Mutations in a minibinder against a Streptomyces ANTAR domain protein

The site on this target, an ANTAR domain-containing protein from an unclassified Streptomyces, posed a mixed chemical problem. Its largely helical surface set nonpolar side chains among polar and charged ones, so a binder had to cover the former without stranding the latter. All structures, and all gains, losses and neutral effects described here, were computed estimates rather than measurements.

Target: MDRSRSTAPARGEAPASPGGAGPARRIGELRREARRLQEALVSHAVVDQATGVIITLGALRPDEGLEVLRSVSRRTGRALADVARLIVEWPSRDRLPDDVGPALRAALEEAGGG

Starting binder: SKEEYKKRFSKIVRRVFEKFASFSERKREIAFGIIYFVRMMPDPPEEIYEEAERALEELLEGE

A model of the two together, with the target as the first chain:
Amino acid sequence: MDRSRSTAPARGEAPASPGGAGPARRIGELRREARRLQEALVSHAVVDQATGVIITLGALRPDEGLEVLRSVSRRTGRALADVARLIVEWPSRDRLPDDVGPALRAALEEAGGG
Amino acid sequence: SKEEYKKRFSKIVRRVFEKFASFSERKREIAFGIIYFVRMMPDPPEEIYEEAERALEELLEGE
């Protein structure tokens, strides 16, 4: 947002009160940042949890699981953490999404071959 | 038998928990993922128990 609104006009009326809303705006910003930090921490954990699933499912070494997960992310276009969450939650759900299951199978076959 | 594999899995899970504090955070999360996968899968086949045991053993040895 590169323009100070108000070509002029806004004389006499103000957009929503910048000074009076300062504390409320800061609280909202802190809450959003806290949520982003929490999500980043969960994303790291869920990626490692998905690694455990993958090395079990594919009979892989622990250092090989992350590359399978990255391959699934590349093949599907989904964010790494989203793929990881889907894989971790897979046993308690009925299925994986239609794009993730085949991508996981292909990635596992590539890792076993390689 | 599957009962034997379940007993072996329970035994290695206890070993992992006994050493859990010595694991890095990454190892703890990987171990959790393995254990969660097996426990949430309905009626896992013997192969899944076997691979889970192997994977947990590698985490214990990779200290």
């Amino acid at each position: 947002m590169d323009r100070s609104r108000s070509t002029a006009p806004a004389r006499g009326e103000a957009p929503a009160s910048p000074g009076g809303a300062g504390p409320a705006r800061r609280i909202g910003e802190l809450r959003r940042e806290a949520r982003r930090l929490q999500e980043a921490l969960v994303s790291h954990a869920v990626v490692d949890q998905a690694t455990g699933v993958i090395i079990t499912l594919g009979a892989l070494r622990p250092d090989e699981g992350l590359e399978v997960l990255r391959s699934v992310s590349r093949r599907t276009g989904r964010a790494l953490a989203d793929v990881a969450r889907l894989i971790v939650e897979w046993p308690s759900r009925d299925r994986l999404p239609d794009d993730v299951g085949p991508a996981l199978r292909a990635a596992l076959e590539e890792a076993g071959g390689g | 038998s599957k009962e034997e594999y379940k007993k072996r899995f329970s035994k290695i899970v206890r070993r992992v928990f006994e050493k859990f504090a010595s694991f890095s955070e990454r190892k703890r999360e990987i171990a959790f993922g393995i254990i969660y996968f097996v426990r949430m899968m309905p009626d896992p086949p013997e192969e899944i128990y076997e691979e889970a045991e192997r994977a947990l053993e590698e985490l214990l040895e990779g200290e």

The 63-residue binder faced the site with its second and third helices. Each step was compared with the baseline, the best design up to that point. Target residues are labeled as such; all others belong to the binder.

Step 1. F32Y+R54Y altered both helices. F32 had rested on target Q49, while R54 had touched target A59 and hydrogen-bonded to the backbone of target I55 and L60. When the pair was modeled, the complex was strongly destabilized. No reliable binding arrangement emerged, and the two effects could not be separated.

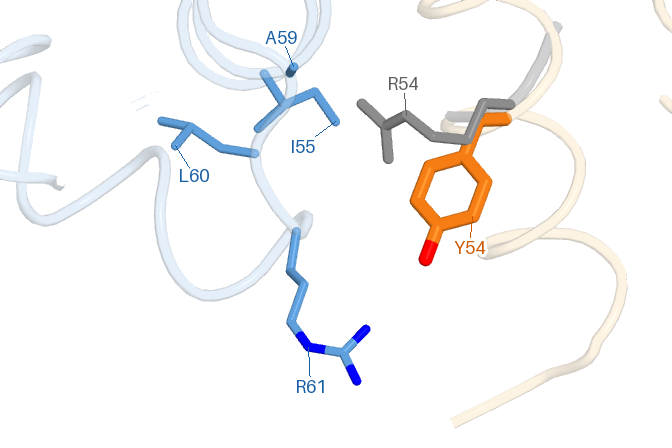
R54Y near target I55, A59, L60 and R61, with the old side chain gray, the new one orange and target residues blue. Only one of the repeated predictions is pictured each time, with dashes for its possible hydrogen bonds; the text counts only contacts that most of the models share.

Step 2. F37V+A52N replaced a helix 2 ring lying against target V53, T56 and P91, and a helix 3 alanine grazing target T56. Relative to the baseline, predicted affinity fell sharply. The binder's placement became uncertain. Valine may have left the nonpolar patch uncovered, or asparagine may have crowded the interface.

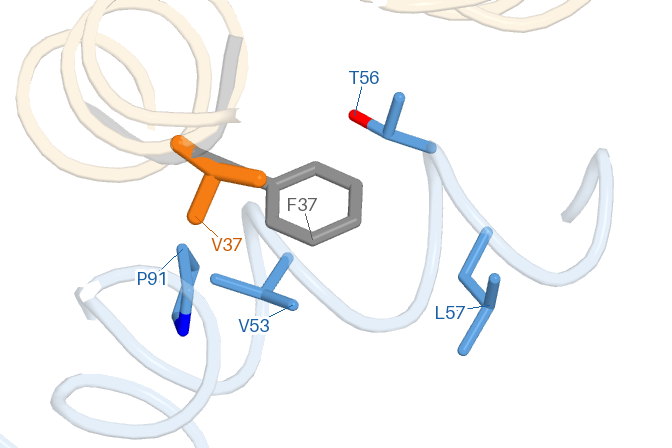
F37V, laid onto the earlier design's pose, near target V53, T56, L57 and P91.

Step 3. E51N replaced a helix 3 glutamate that packed against target T56 and A59. The binder ended up binding far better in the model. N51 kept both contacts and added a hydrogen bond to the target T56 backbone, although R54 lost its bonds to the target backbone. A short, neutral amide probably suited this uncharged patch better than a carboxylate, which is costly to remove from water. E51N entered the baseline.

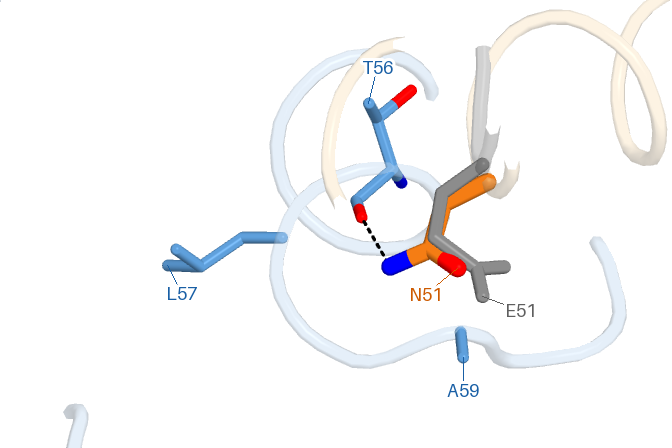
E51N near target T56, L57 and A59.

Step 4. R26I+E29V changed two charged residues in helix 2. R26 had formed a salt bridge with target D48; E29 had touched target A45 and D48 and hydrogen-bonded to target Q49. The modeled complex was greatly destabilized. No dependable pose remained, plausibly because neither hydrocarbon side chain could satisfy these polar target groups.

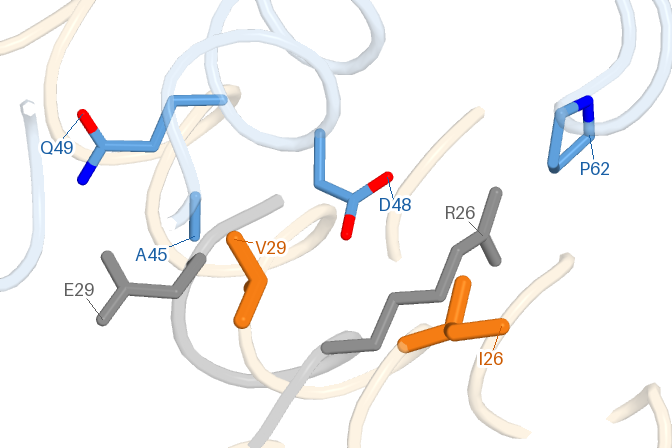
R26I+E29V near target A45, D48, Q49 and P62.

Step 5. I34V+M40Q modified helix 2, where I34 had contacted target G52 and I55, and M40 target S92. Predicted affinity stayed near baseline. V34 preserved both contacts, Q40 lay against target P91, and E58 gained contact with target R61. Valine appeared to be an adequate substitute for isoleucine, but neither mutation was kept.

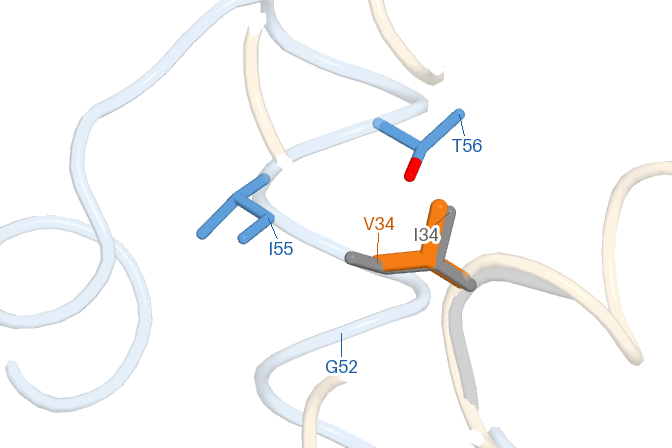
I34V near target G52, I55 and T56.

Step 6. A52R enlarged the helix 3 alanine that only brushed target T56. The binder was predicted to bind much worse, and could not be placed with confidence. Since the mutation stood alone, it suggested that this position had little room for a long, charged side chain.

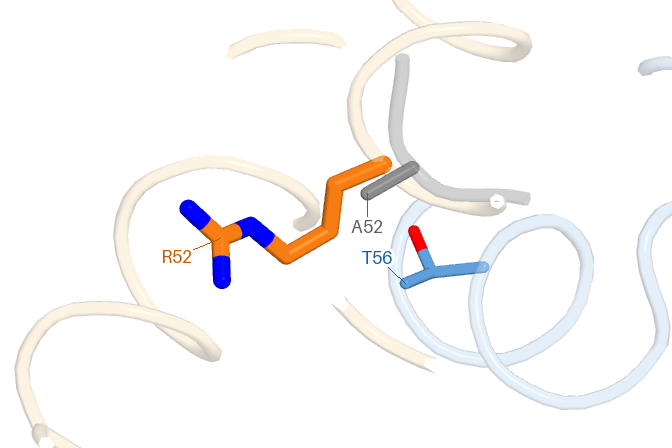
A52R beside target T56.

Step 7. G33L+E58N replaced a helix 2 glycine in marginal contact with target Q49, G52 and V53, and a helix 3 glutamate resting on target P62. When these were modeled, the complex was severely destabilized. Without a trustworthy pose, the contacts could not explain the loss or assign it to either mutation.

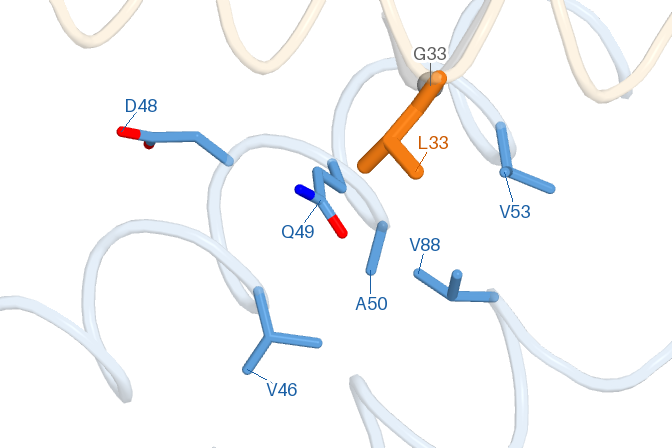
G33L, laid onto the earlier design's pose, near target V46, D48, Q49, A50, V53 and V88.

Step 8. I34M+I48V exchanged the isoleucine over target G52 and I55, and another in helix 3 that skimmed target T56 and L57. The pair lowered predicted affinity substantially. M34 retained both partners, but V48 grazed only target T56, and A55 lost target I55. A flexible methionine and a shorter valine may together have loosened the packing.

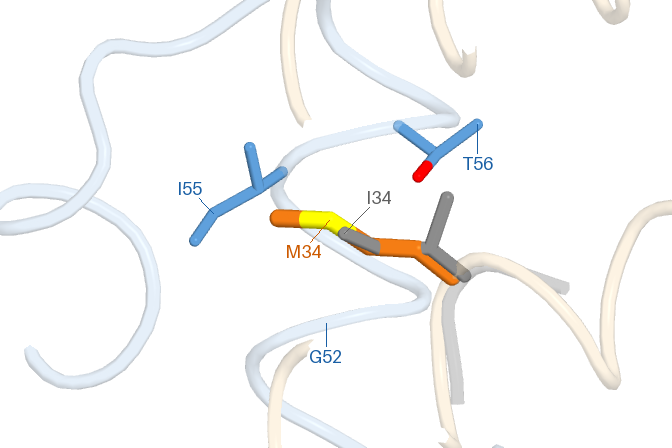
I34M near target G52, I55 and T56.

Step 9. I34Q placed an amide where isoleucine had met target G52 and I55. The design ended up binding far worse in the prediction. Q34 touched only target G52, while I30 lost target T51 and A55 lost target I55. A polar group probably fitted this nonpolar spot poorly and unsettled its neighbors.

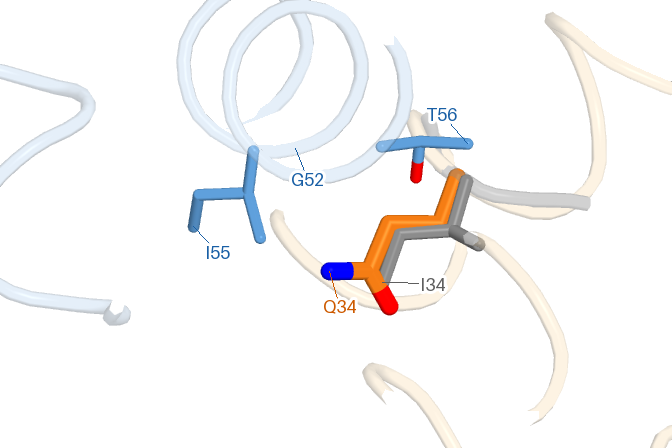
I34Q near target G52, I55 and T56.

Step 10. I34L+E58D replaced the same isoleucine and shortened the glutamate on target P62. The modeled complex was destabilized. D58 still reached target P62, but L34 kept target G52 and lost target I55. I48 gained target T56, while Y36 lost target V88. Shape may have mattered at position 34, since leucine branches farther from the backbone than isoleucine or valine.

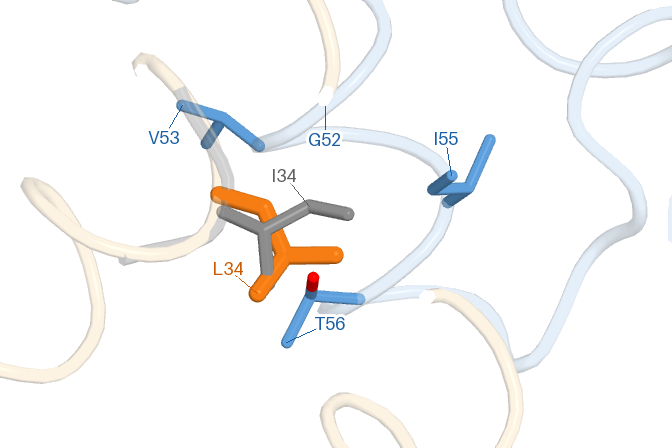
I34L near target G52, V53, I55 and T56.

Step 11. K11R+E58D combined a helix 1 position lacking stable target contact with the same shortening of E58, which had touched target P62. Predicted affinity remained at about baseline. Neither new residue engaged the target steadily, and I30 lost target T51. The apparent tolerance of E58D pointed to I34L as the likelier liability in step 10. The baseline was retained.

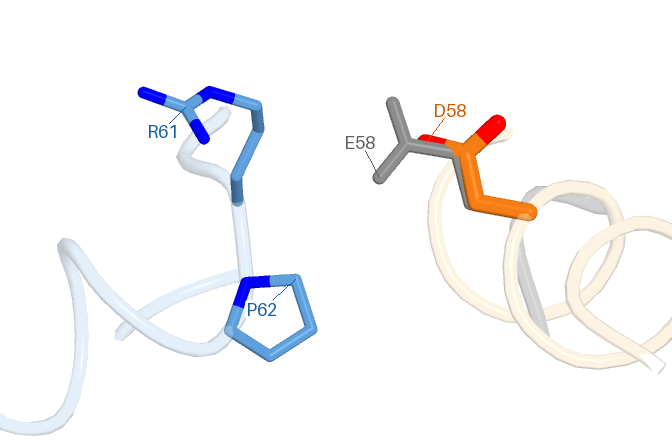
E58D near target R61 and P62.

Step 12. E29N+G33Y changed the glutamate that touched target A45 and D48 and bonded to target Q49, and the glycine that skirted target Q49, G52 and V53. The binder ended up with better predicted binding. N29 kept those interactions, and Y33 packed against target Q49, V53 and V88. Y36 shifted from target V88 to P91, and F32 left target Q49. The ring probably filled vacant space, while asparagine removed a negative charge beside target D48, though neither effect was isolated. Bulk at position 33 was therefore an unlikely explanation for step 7. Both mutations joined the baseline.

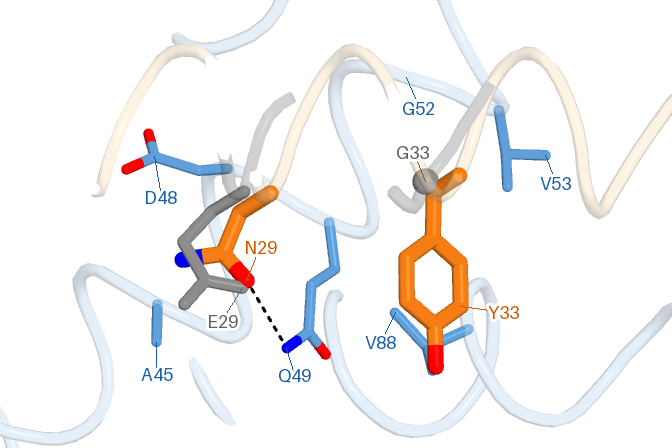
E29N+G33Y near target A45, D48, Q49, G52, V53 and V88.

Step 13. E63A trimmed the C-terminal glutamate, which had no persistent target contact. When it was modeled, the complex was essentially unaffected. A63 made no lasting contact either, suggesting that the charge had contributed little. The mutation was not adopted.

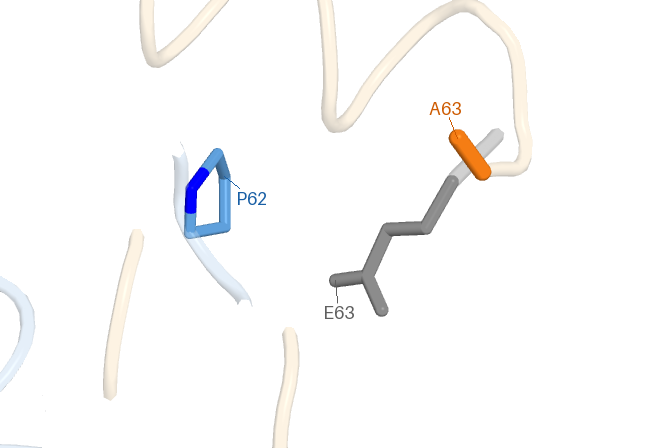
E63A near target P62.

Step 14. I34V+A55R altered two residues that packed against target I55, with I34 also touching target G52. Predicted affinity dropped far below baseline. V34 kept its contacts, R55 still touched target I55, and R55 and Y36 gained hydrogen bonds to the backbone of target L60 and V88, respectively. However, E58 lost a salt bridge with target R61, and both E58 and L59 left target P62. Because I34V had been tolerated in step 5, arginine was the likelier cause, perhaps by prying the end of helix 3 away.

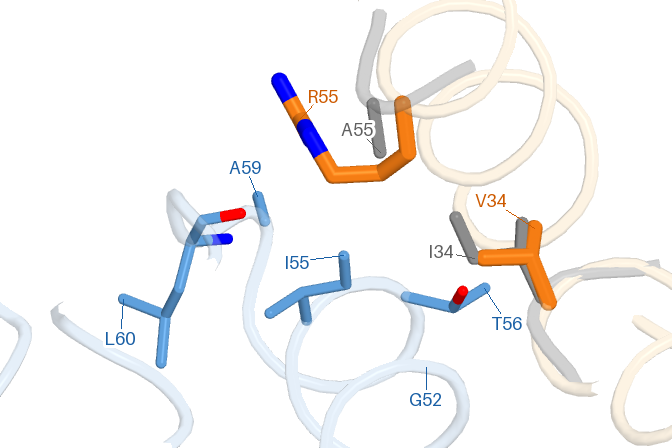
I34V+A55R near target G52, I55, T56, A59 and L60.

Step 15. M40W+E63W replaced the methionine lying on target P91 and S92 and the unengaged terminal glutamate. The resulting binder was expected to bind better. W40 contacted target W90, P91 and D94 and hydrogen-bonded to the target P91 backbone, while W63 covered target P62 and D63. F37 moved from target P91 to W90, and I48 gained target L57. The broad rings probably extended packing at both edges of the site, although their separate contributions were unknown. Both were carried forward.

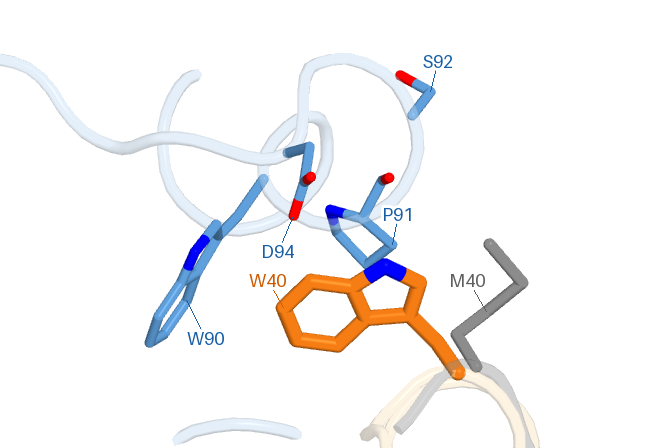
M40W near target W90, P91, S92 and D94.

Step 16. I30P+Y33H changed helix 2, where I30 had contacted target D48 and T51, and Y33 target Q49, V53 and V88. The modeled complex was strongly destabilized. P30 touched target D48 and Q49, and H33 reached only target Q49. Hydrogen bonds formed from H33 and the K27 and R28 backbone to target Q49, and from W40 to target D94. However, R26 and N29 left target D48, and N29 lost its bond to target Q49. Proline may have distorted the helix, while histidine gave up nonpolar packing.

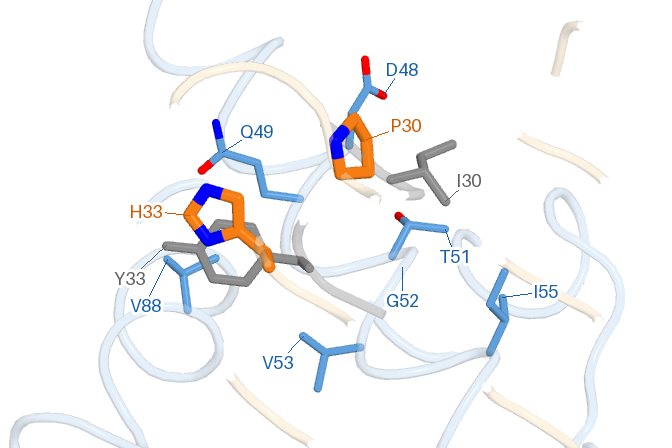
I30P+Y33H near target D48, Q49, T51, G52, V53, I55 and V88.

The best design came from step 15 and carried E29N+G33Y+M40W+E51N+E63W. It had a confidently modeled interface and was predicted to bind far better than the starting binder.

Final binder: SKEEYKKRFSKIVRRVFEKFASFSERKRNIAFYIIYFVRWMPDPPEEIYENAERALEELLEGW

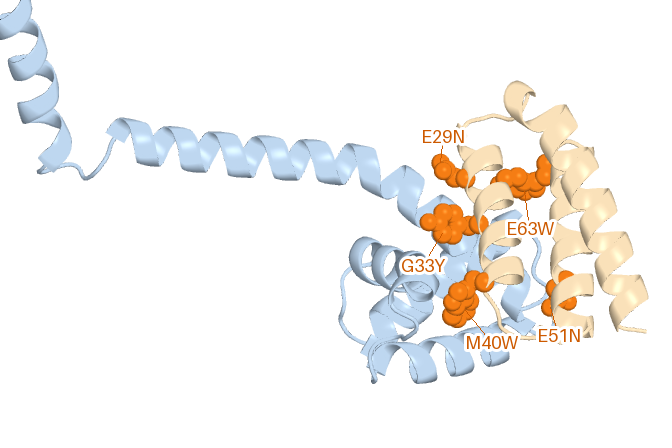
The final complex, with the target pale blue, the binder pale orange and side chains differing from the start as orange spheres.

The predictions favored a nonpolar center: isoleucine or valine at 34 over target G52 and I55, supported by I30 on target D48 and T51, F37 on target V53, L57 and W90, and I48 on target T56 and L57. They favored short, neutral amides at 51, bonding to the target T56 backbone, and at 29, bonding to target Q49, with R26 remaining beside target D48. Large aromatic residues featured at 33, against target V53 and V88, at 40, against target W90 and P91, and at 63, against target P62. Of the retained mutations, only E51N was tested alone.

The predictions argued against glutamine at 34 and arginine at 52. From paired mutations, they also cautioned against leucine or methionine at 34, arginine at 55, shrinking F37 or Y33, proline at 30, and making both 26 and 29 nonpolar. Added hydrogen bonds did not rescue designs that lost packing elsewhere.